# A minibinder at the strand-and-loop surface of an acylphosphatase

The binder covers a surface made of strand residues and neighbouring loops on an acylphosphatase from the Patescibacteria group. Much of it belongs to the target's C-terminal stretch, where charged and hydrophobic side chains intermingle. The binder has 94 residues and three helices.

Target sequence: MLKHINIKIYGNVQGVGFRQAIKAKADSLNITGYTRNIPNGSVYVESEGEEGNLNKLVEWCNDGPETAEVDSVKVEDGQIKEFDDFKAL

Starting binder: SEDREKLERVVFEVLKRGLERRGVSPERAEEAAKKIMEEYKEKLVELAMEFFKELEIKISAQSEDELVVLARAAIYEEAMRILRKYLAEHPELQ

This is the structural model for those sequences.
């Protein structure tokens, strides 16, 4: 069953390759959506996929790439948007 | 404006891909998306502009492919309502 979650990632998370790492992880899990930097310094994700794979993505985001320092990850459910692929914006 | 013209093309693409996802052939999806835009262009473009303004997205700084993803997020509910109505009125497309 297709599910949609929104992810907000806080910490030293911009300028460290996080968005590209998220895209690589999402592609490997057959997750669609996008990620972008937010002016407040966070990284934002809208993602759709199988619930178990979405949980794996969230779990991975708590660590991120080695260059990142993740302080917190916030997850909210959202409505399905039927994204075609995953984009790092 | 150039930003508005870019958004019009982007919204058109969201509609076309939405129809294709629902089984409409590429050629028929393009024709249907054009007809839908004749009626709904202003509403859909304004919804996308409001979403982009709230998220501080600079339209000129993004490619059209990137904007299609964001516009889909912005207009999905209204676009789906419109597409479902259109397909119900045009069963030959399925």
């Amino acid at each position: 069953m297709l599910k949609h979650i929104n992810i907000k990632i806080y910490g030293n998370v911009q300028g460290v390759g996080f968005r590209q790492a998220i895209k690589a992880k999402a592609d490997s899990l057959n997750i669609t959506g996008y990620t972008r930097n937010i002016p407040n310094g966070s990284v934002y994700v809208e993602s759709e996929g199988e619930e178990g794979n979405l949980n794996k993505l969230v779990e991975w985001c708590n660590d991120g790439p080695e260059t990142a320092e993740v302080d917190s990850v916030k997850v909210e459910d959202g409505q399905i948007k039927e994204f075609d692929d995953f984009k790092a914006l | 404006s150039e930003d508005r013209e870019k958004l019009e093309r982007v919204v058109f693409e969201v509609l076309k891909r939405g129809l294709e996802r629902r089984g409409v052939s590429p050629e028929r999806a393009e024709e249907a998306a054009k007809k839908i835009m004749e009626e709904y262009k202003e509403k859909l473009v304004e919804l996308a502009m409001e979403f982009f303004k709230e998220l501080e997205i600079k339209i000129s700084a993004q490619s059209e492919d990137e904007l299609v993803v964001l516009a889909r997020a912005a207009i999905y509910e209204e676009a789906m309502r419109i597409l479902r109505k259109y397909l119900a009125e045009h069963p030959e497309l399925q």

Every structure and every change in binding described here is a computer prediction, not a measurement. Each candidate carries one or two swaps and is compared with the parent, the best design up to that point.

## The target's Q79–D84 loop

In the E77->T variant, the predicted bond with the target is as strong as in the parent. Binder E77, on helix 3, hydrogen bonds to target Q79, whereas the shorter threonine only grazes it. That hydrogen bond appears to contribute little, and the parent stays.

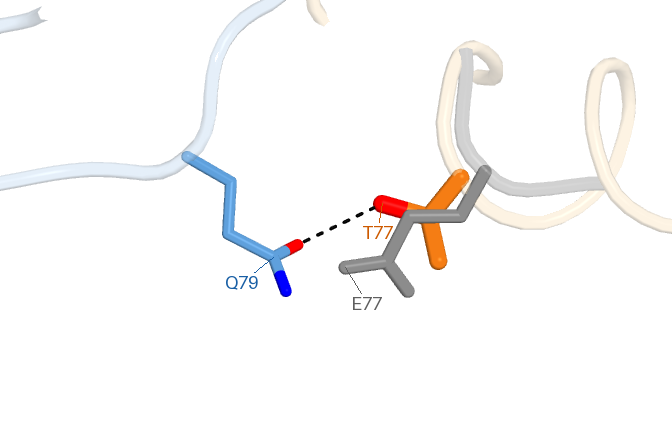
E77->T near target Q79, with the old side chain in gray, the new one in orange and target residues in blue. Dashes in these pictures mark polar contacts in a single prediction; the text counts only contacts that most of the models share.

With R22->N in place on helix 1, the binder is expected to bind about the same. The neutral asparagine gives up arginine's salt bridge to target E82, and binder R72 also loses its packing on target F83 and its salt bridge to D84. These contacts seem dispensable here, but the swap brings no gain and is not kept.

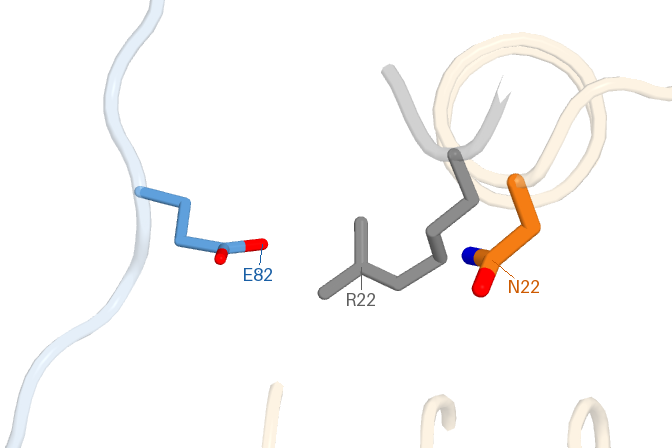
R22->N beside target E82.

The R72->M candidate is predicted to bind less strongly. From helix 3, R72 hydrogen bonds to the backbone of target E82, packs on F83 and forms a salt bridge with D84. Methionine keeps only the packing, and binder A73 loses its backbone hydrogen bond to target K81. Since the previous candidate tolerates losing the salt bridge, the missing hydrogen bonds are the likelier cause. R72 stays.

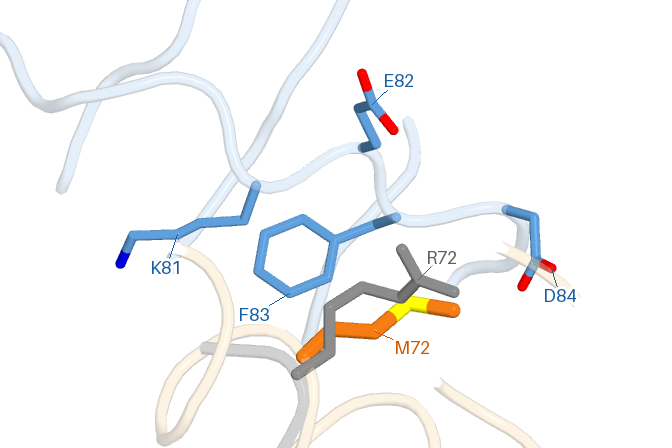
R72->M with target K81, E82, F83 and D84.

## Helix 3 against the target's aromatic residues

In the V69->W variant, the modelled bond with the target is weaker than in the parent. Binder V69 packs on target Y34, F83 and K87. Tryptophan keeps all three and adds G33, while binder L55 gains packing on Y34. However, binder R21 loses its hydrogen bond and packing with target E82, and R22 loses its salt bridge there. The bulky ring may shift the binder at the expense of helix 1, and it is dropped.

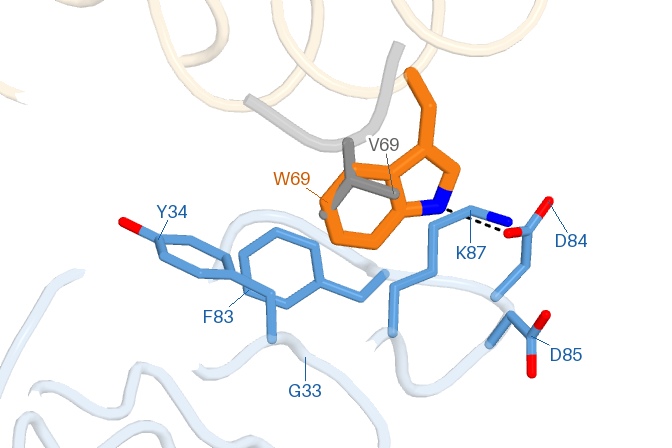
V69->W among target G33, Y34, F83 and K87.

With A73->D and E77->P together, the binder is expected to bind far worse. No reliable bound arrangement emerges, so the new contacts are unknown. In the parent, A73 packs on target F83 and makes a backbone hydrogen bond to K81, while E77 reaches Q79. Aspartate would bring charge against an aromatic ring, and proline could disrupt helix 3. This candidate cannot separate the two effects, and neither swap is kept.

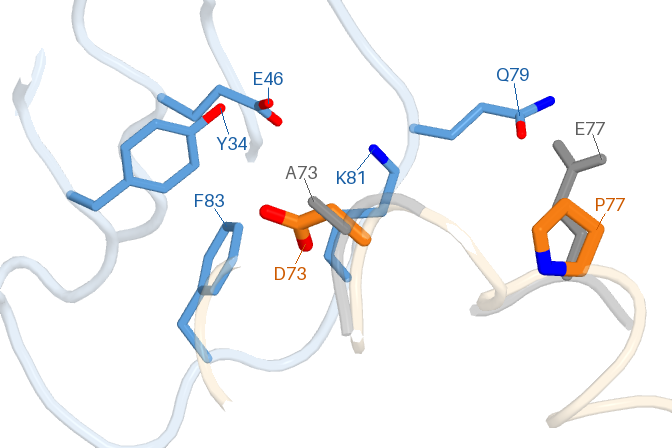
A73->D and E77->P laid onto the parent's pose, near target Y34, E46, Q79, K81 and F83.

The L70->K candidate is predicted to bind much less strongly. Binder L70 packs on target Y34 and L89, and with lysine the binder has no dependable placement. This greasy patch probably needs leucine's hydrophobic bulk, and burying a charged amine would be costly. Leucine remains.

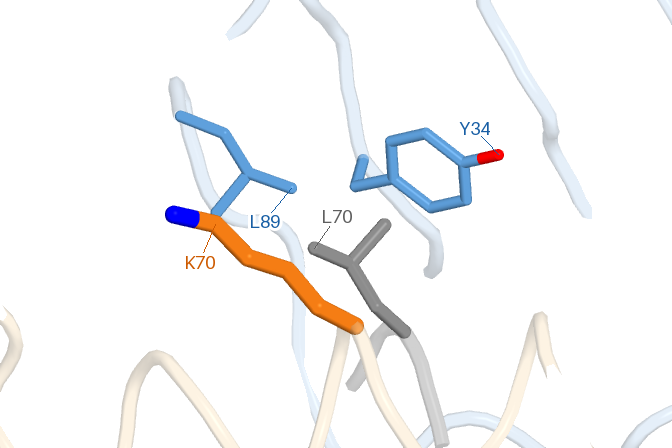
L70->K beside target Y34 and L89.

In the V69->Y variant, the computed bond with the target is weaker than in the parent. Tyrosine still packs on target F83 and K87 and adds a hydrogen bond to D85, but loses valine's contact with Y34. Together with the tryptophan result, this suggests that a compact side chain fits better than a large ring, even one that finds new partners. Valine is retained.

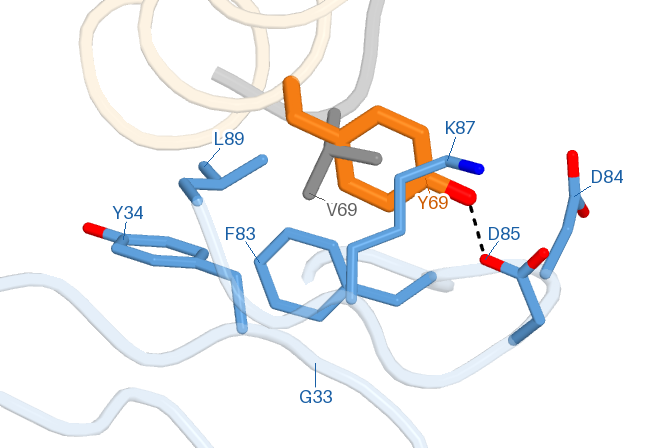
V69->Y with target Y34, F83, D85 and K87.

With A73->I in place, the binder is expected to bind far worse. Alanine lies against target F83, with a backbone hydrogen bond to K81, while the isoleucine candidate cannot be placed with confidence. Both side chains are hydrophobic, so size is the likely problem: a branched group may prevent helix 3 from approaching closely. Alanine stays.

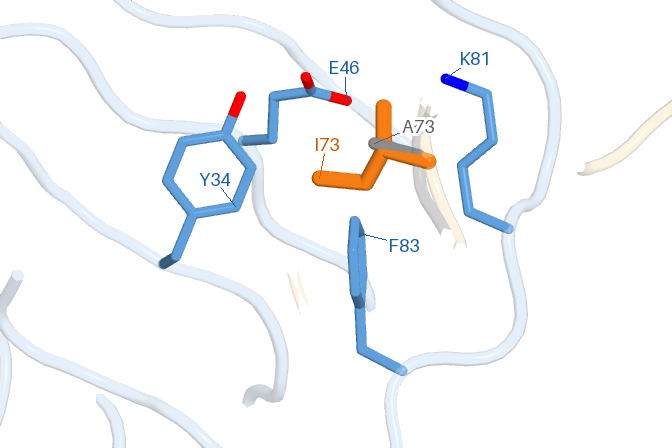
A73->I laid onto the parent's pose, near target Y34, E46, K81 and F83.

## The flanks at target R36, P39 and D84

The L55->R candidate is predicted to bind more strongly. This helix 2 residue makes a backbone hydrogen bond to target R36 both before and after the swap, so its contacts do not explain the gain. Arginine is carried forward in the new parent.

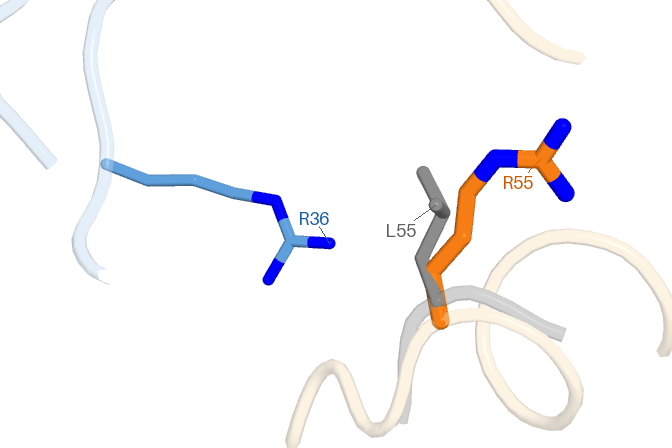
L55->R beside target R36.

In the I57->Q variant, the modelled bond with the target is weaker than in the parent. Both side chains pack on target R36 from the binder's loop. Elsewhere, binder R17 gains packing on target D84 and R21 gains a hydrogen bond to the F83 backbone, so lost contacts do not account for the result. Isoleucine may simply suit the hydrocarbon stem of R36 better than a polar amide does, and it is retained.

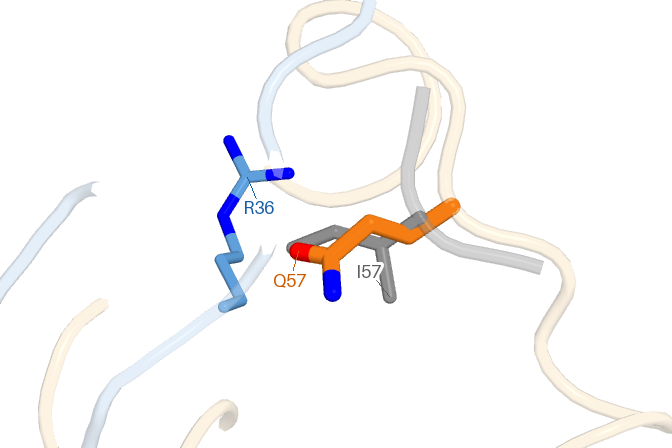
I57->Q against target R36.

With R72->N in place, the binder is expected to bind about the same. In this parent, R72 packs on target K81 and F83 and forms a salt bridge with D84. Asparagine trades these for a hydrogen bond to the K81 backbone. Methionine offers no such bond, so polar contact with this loop's backbone may matter more than charge, although the two swaps have different parents. The parent stays.

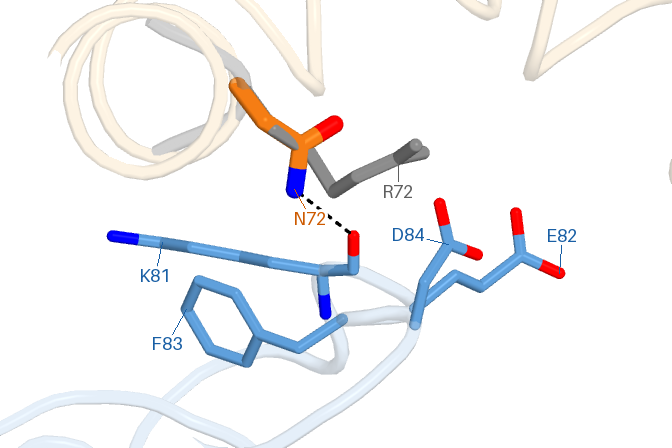
R72->N with target K81, E82, F83 and D84.

The candidate combining E56->M and E77->Q is predicted to bind as strongly as the parent. In the binder's loop, methionine packs on target P39 just as glutamate does. At position 77, both the old and the new side chain only brush target Q79. Neither acidic group seems necessary, but the pair offers no advantage and is dropped.

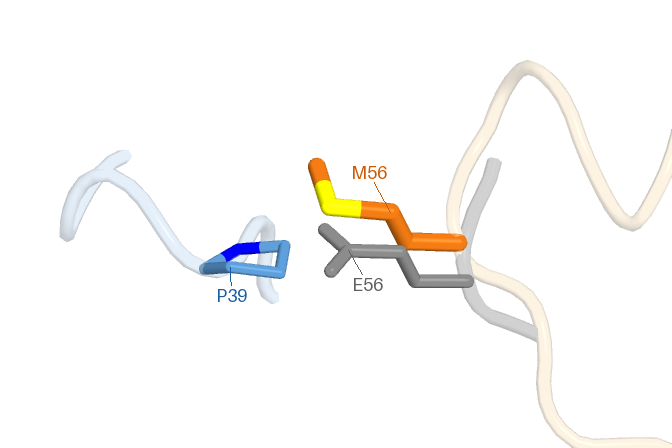
E56->M beside target P39.

## The target's C-terminal stretch and the binder's periphery

In the variant with R72->K and R81->K, the predicted bond with the target is stronger than in the parent. Binder K72 keeps the packing on target F83 and the salt bridge to D84, and trades packing on target K81 for a hydrogen bond to the E82 backbone. Binder R21 also gains a salt bridge to E82. The binder's own position 81, on helix 3, makes no lasting target contact with either side chain. The contacts fit the idea that hydrogen bonding from position 72 helps, but neither swap is tested alone, so the credit stays with the pair. Both are carried forward.

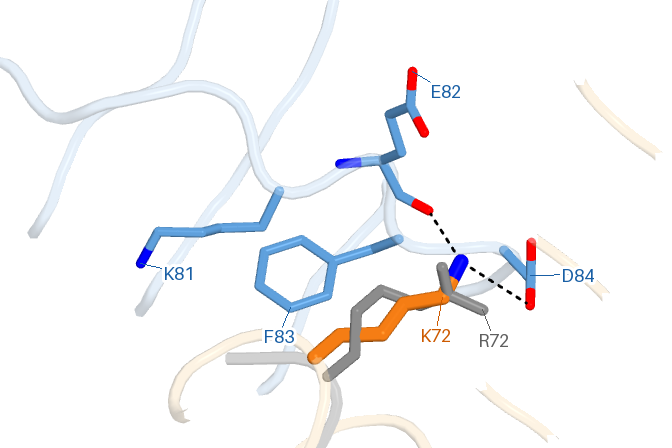
R72->K with target K81, E82, F83 and D84.

With A88->E in the binder's helix 3, binding is expected to stay about the same. Neither alanine nor glutamate has a persistent target contact, which probably explains why the added charge is tolerated. The swap is not kept.

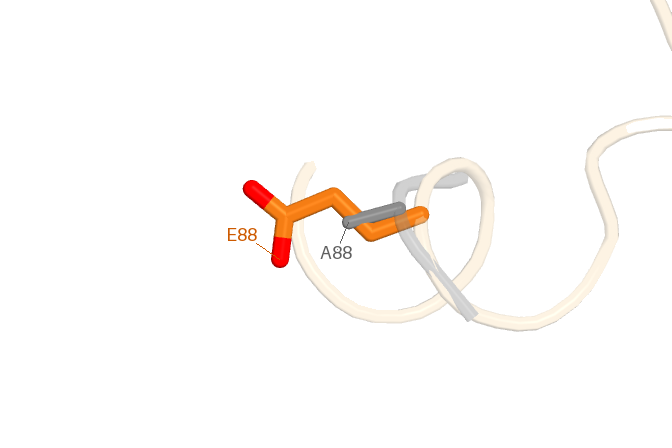
A88->E in the binder, with no target residue close enough to be drawn.

The candidate combining L70->A and A73->D is predicted to bind much less strongly. It has no trustworthy bound arrangement. Alanine would remove much of the surface that L70 offers to target Y34 and L89, while aspartate would add bulk and charge beside F83. Either could be responsible, and both swaps are dropped.

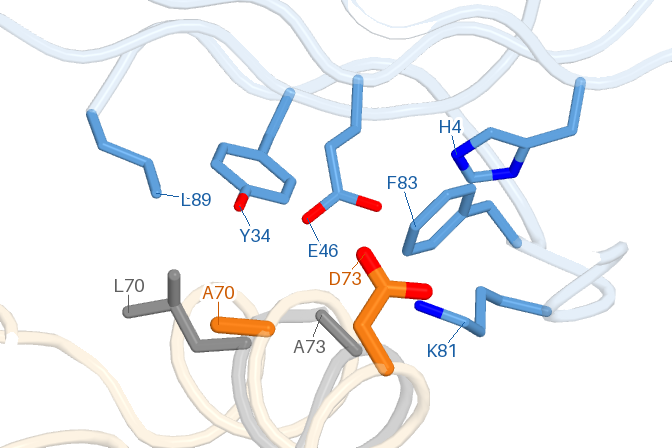
L70->A and A73->D laid onto the parent's pose, near target Y34, K81, F83 and L89.

In the Q62->Y variant, the computed bond with the target is stronger than in the parent. From the binder's loop, glutamine hardly reaches target L89, whereas tyrosine packs on it. Binder D65 also gains a salt bridge to target K87, though it comes near the like charge of D85. The ring plausibly extends the hydrophobic cover over L89, and this candidate becomes the parent.

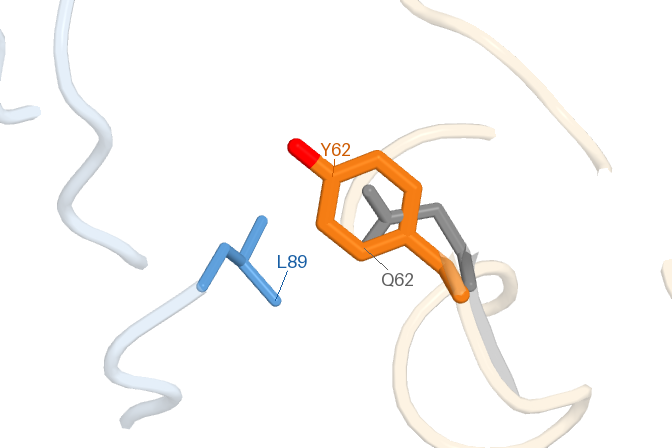
Q62->Y beside target L89.

With M49->L in helix 2, the binder is expected to bind about the same. One hydrophobic side chain replaces another, and neither is in regular contact with the target. The parent stays.

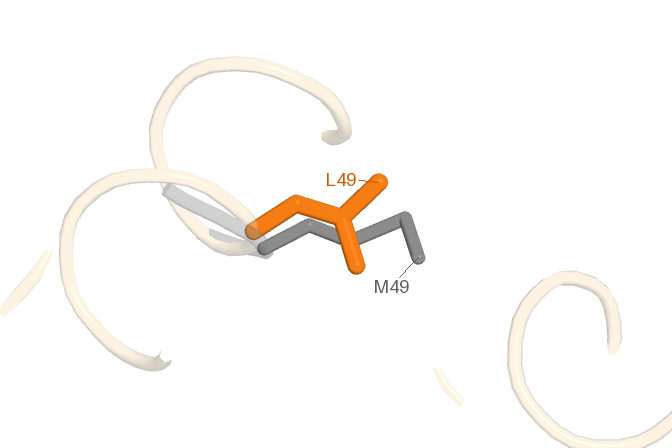
M49->L, with no target residue close enough to be drawn.

## The assembled interface

The best design carries L55->R, Q62->Y, R72->K and R81->K. It is predicted to bind far better than the starting binder, and its interface is modelled with confidence.

Final binder: SEDREKLERVVFEVLKRGLERRGVSPERAEEAAKKIMEEYKEKLVELAMEFFKEREIKISAYSEDELVVLAKAAIYEEAMKILRKYLAEHPELQ

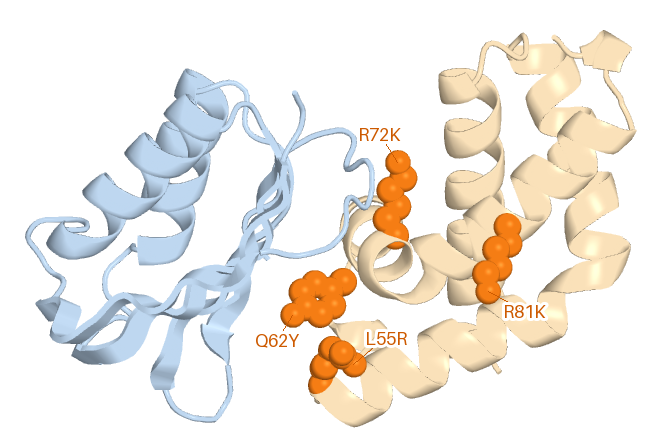
The final complex, with the target in pale blue, the binder in pale orange and the side chains that differ from the start as orange spheres.

The predictions favor a closely fitted hydrophobic centre on helix 3: compact valine at binder position 69, leucine at 70 and alanine at 73, together covering target Y34, F83 and L89. At the margins, they favor tyrosine at binder 62 against target L89, isoleucine at 57 against R36 and, for reasons the contacts leave open, arginine at 55.

Along the target's K81–D84 stretch, they favor polar partners. Binder position 72 does best as lysine, tested only alongside R81->K, and seems to need a side chain that can hydrogen bond. Binder R17, R21 and R22 complement target E82 and D84, although the R22 salt bridge appears expendable. Binder Y76 lies along target I80–E82, but its importance is untested. Binder positions 49, 56, 77 and 88 accept modest swaps with little predicted effect.

The changes to avoid are large rings at binder position 69, lysine at 70, extra bulk at 73, methionine at 72 and glutamine at 57. Both pairs containing aspartate at 73 are also strongly disfavored. On this surface, the predictions favor preserving the close fit of helix 3 and extending hydrophobic contact at its edge.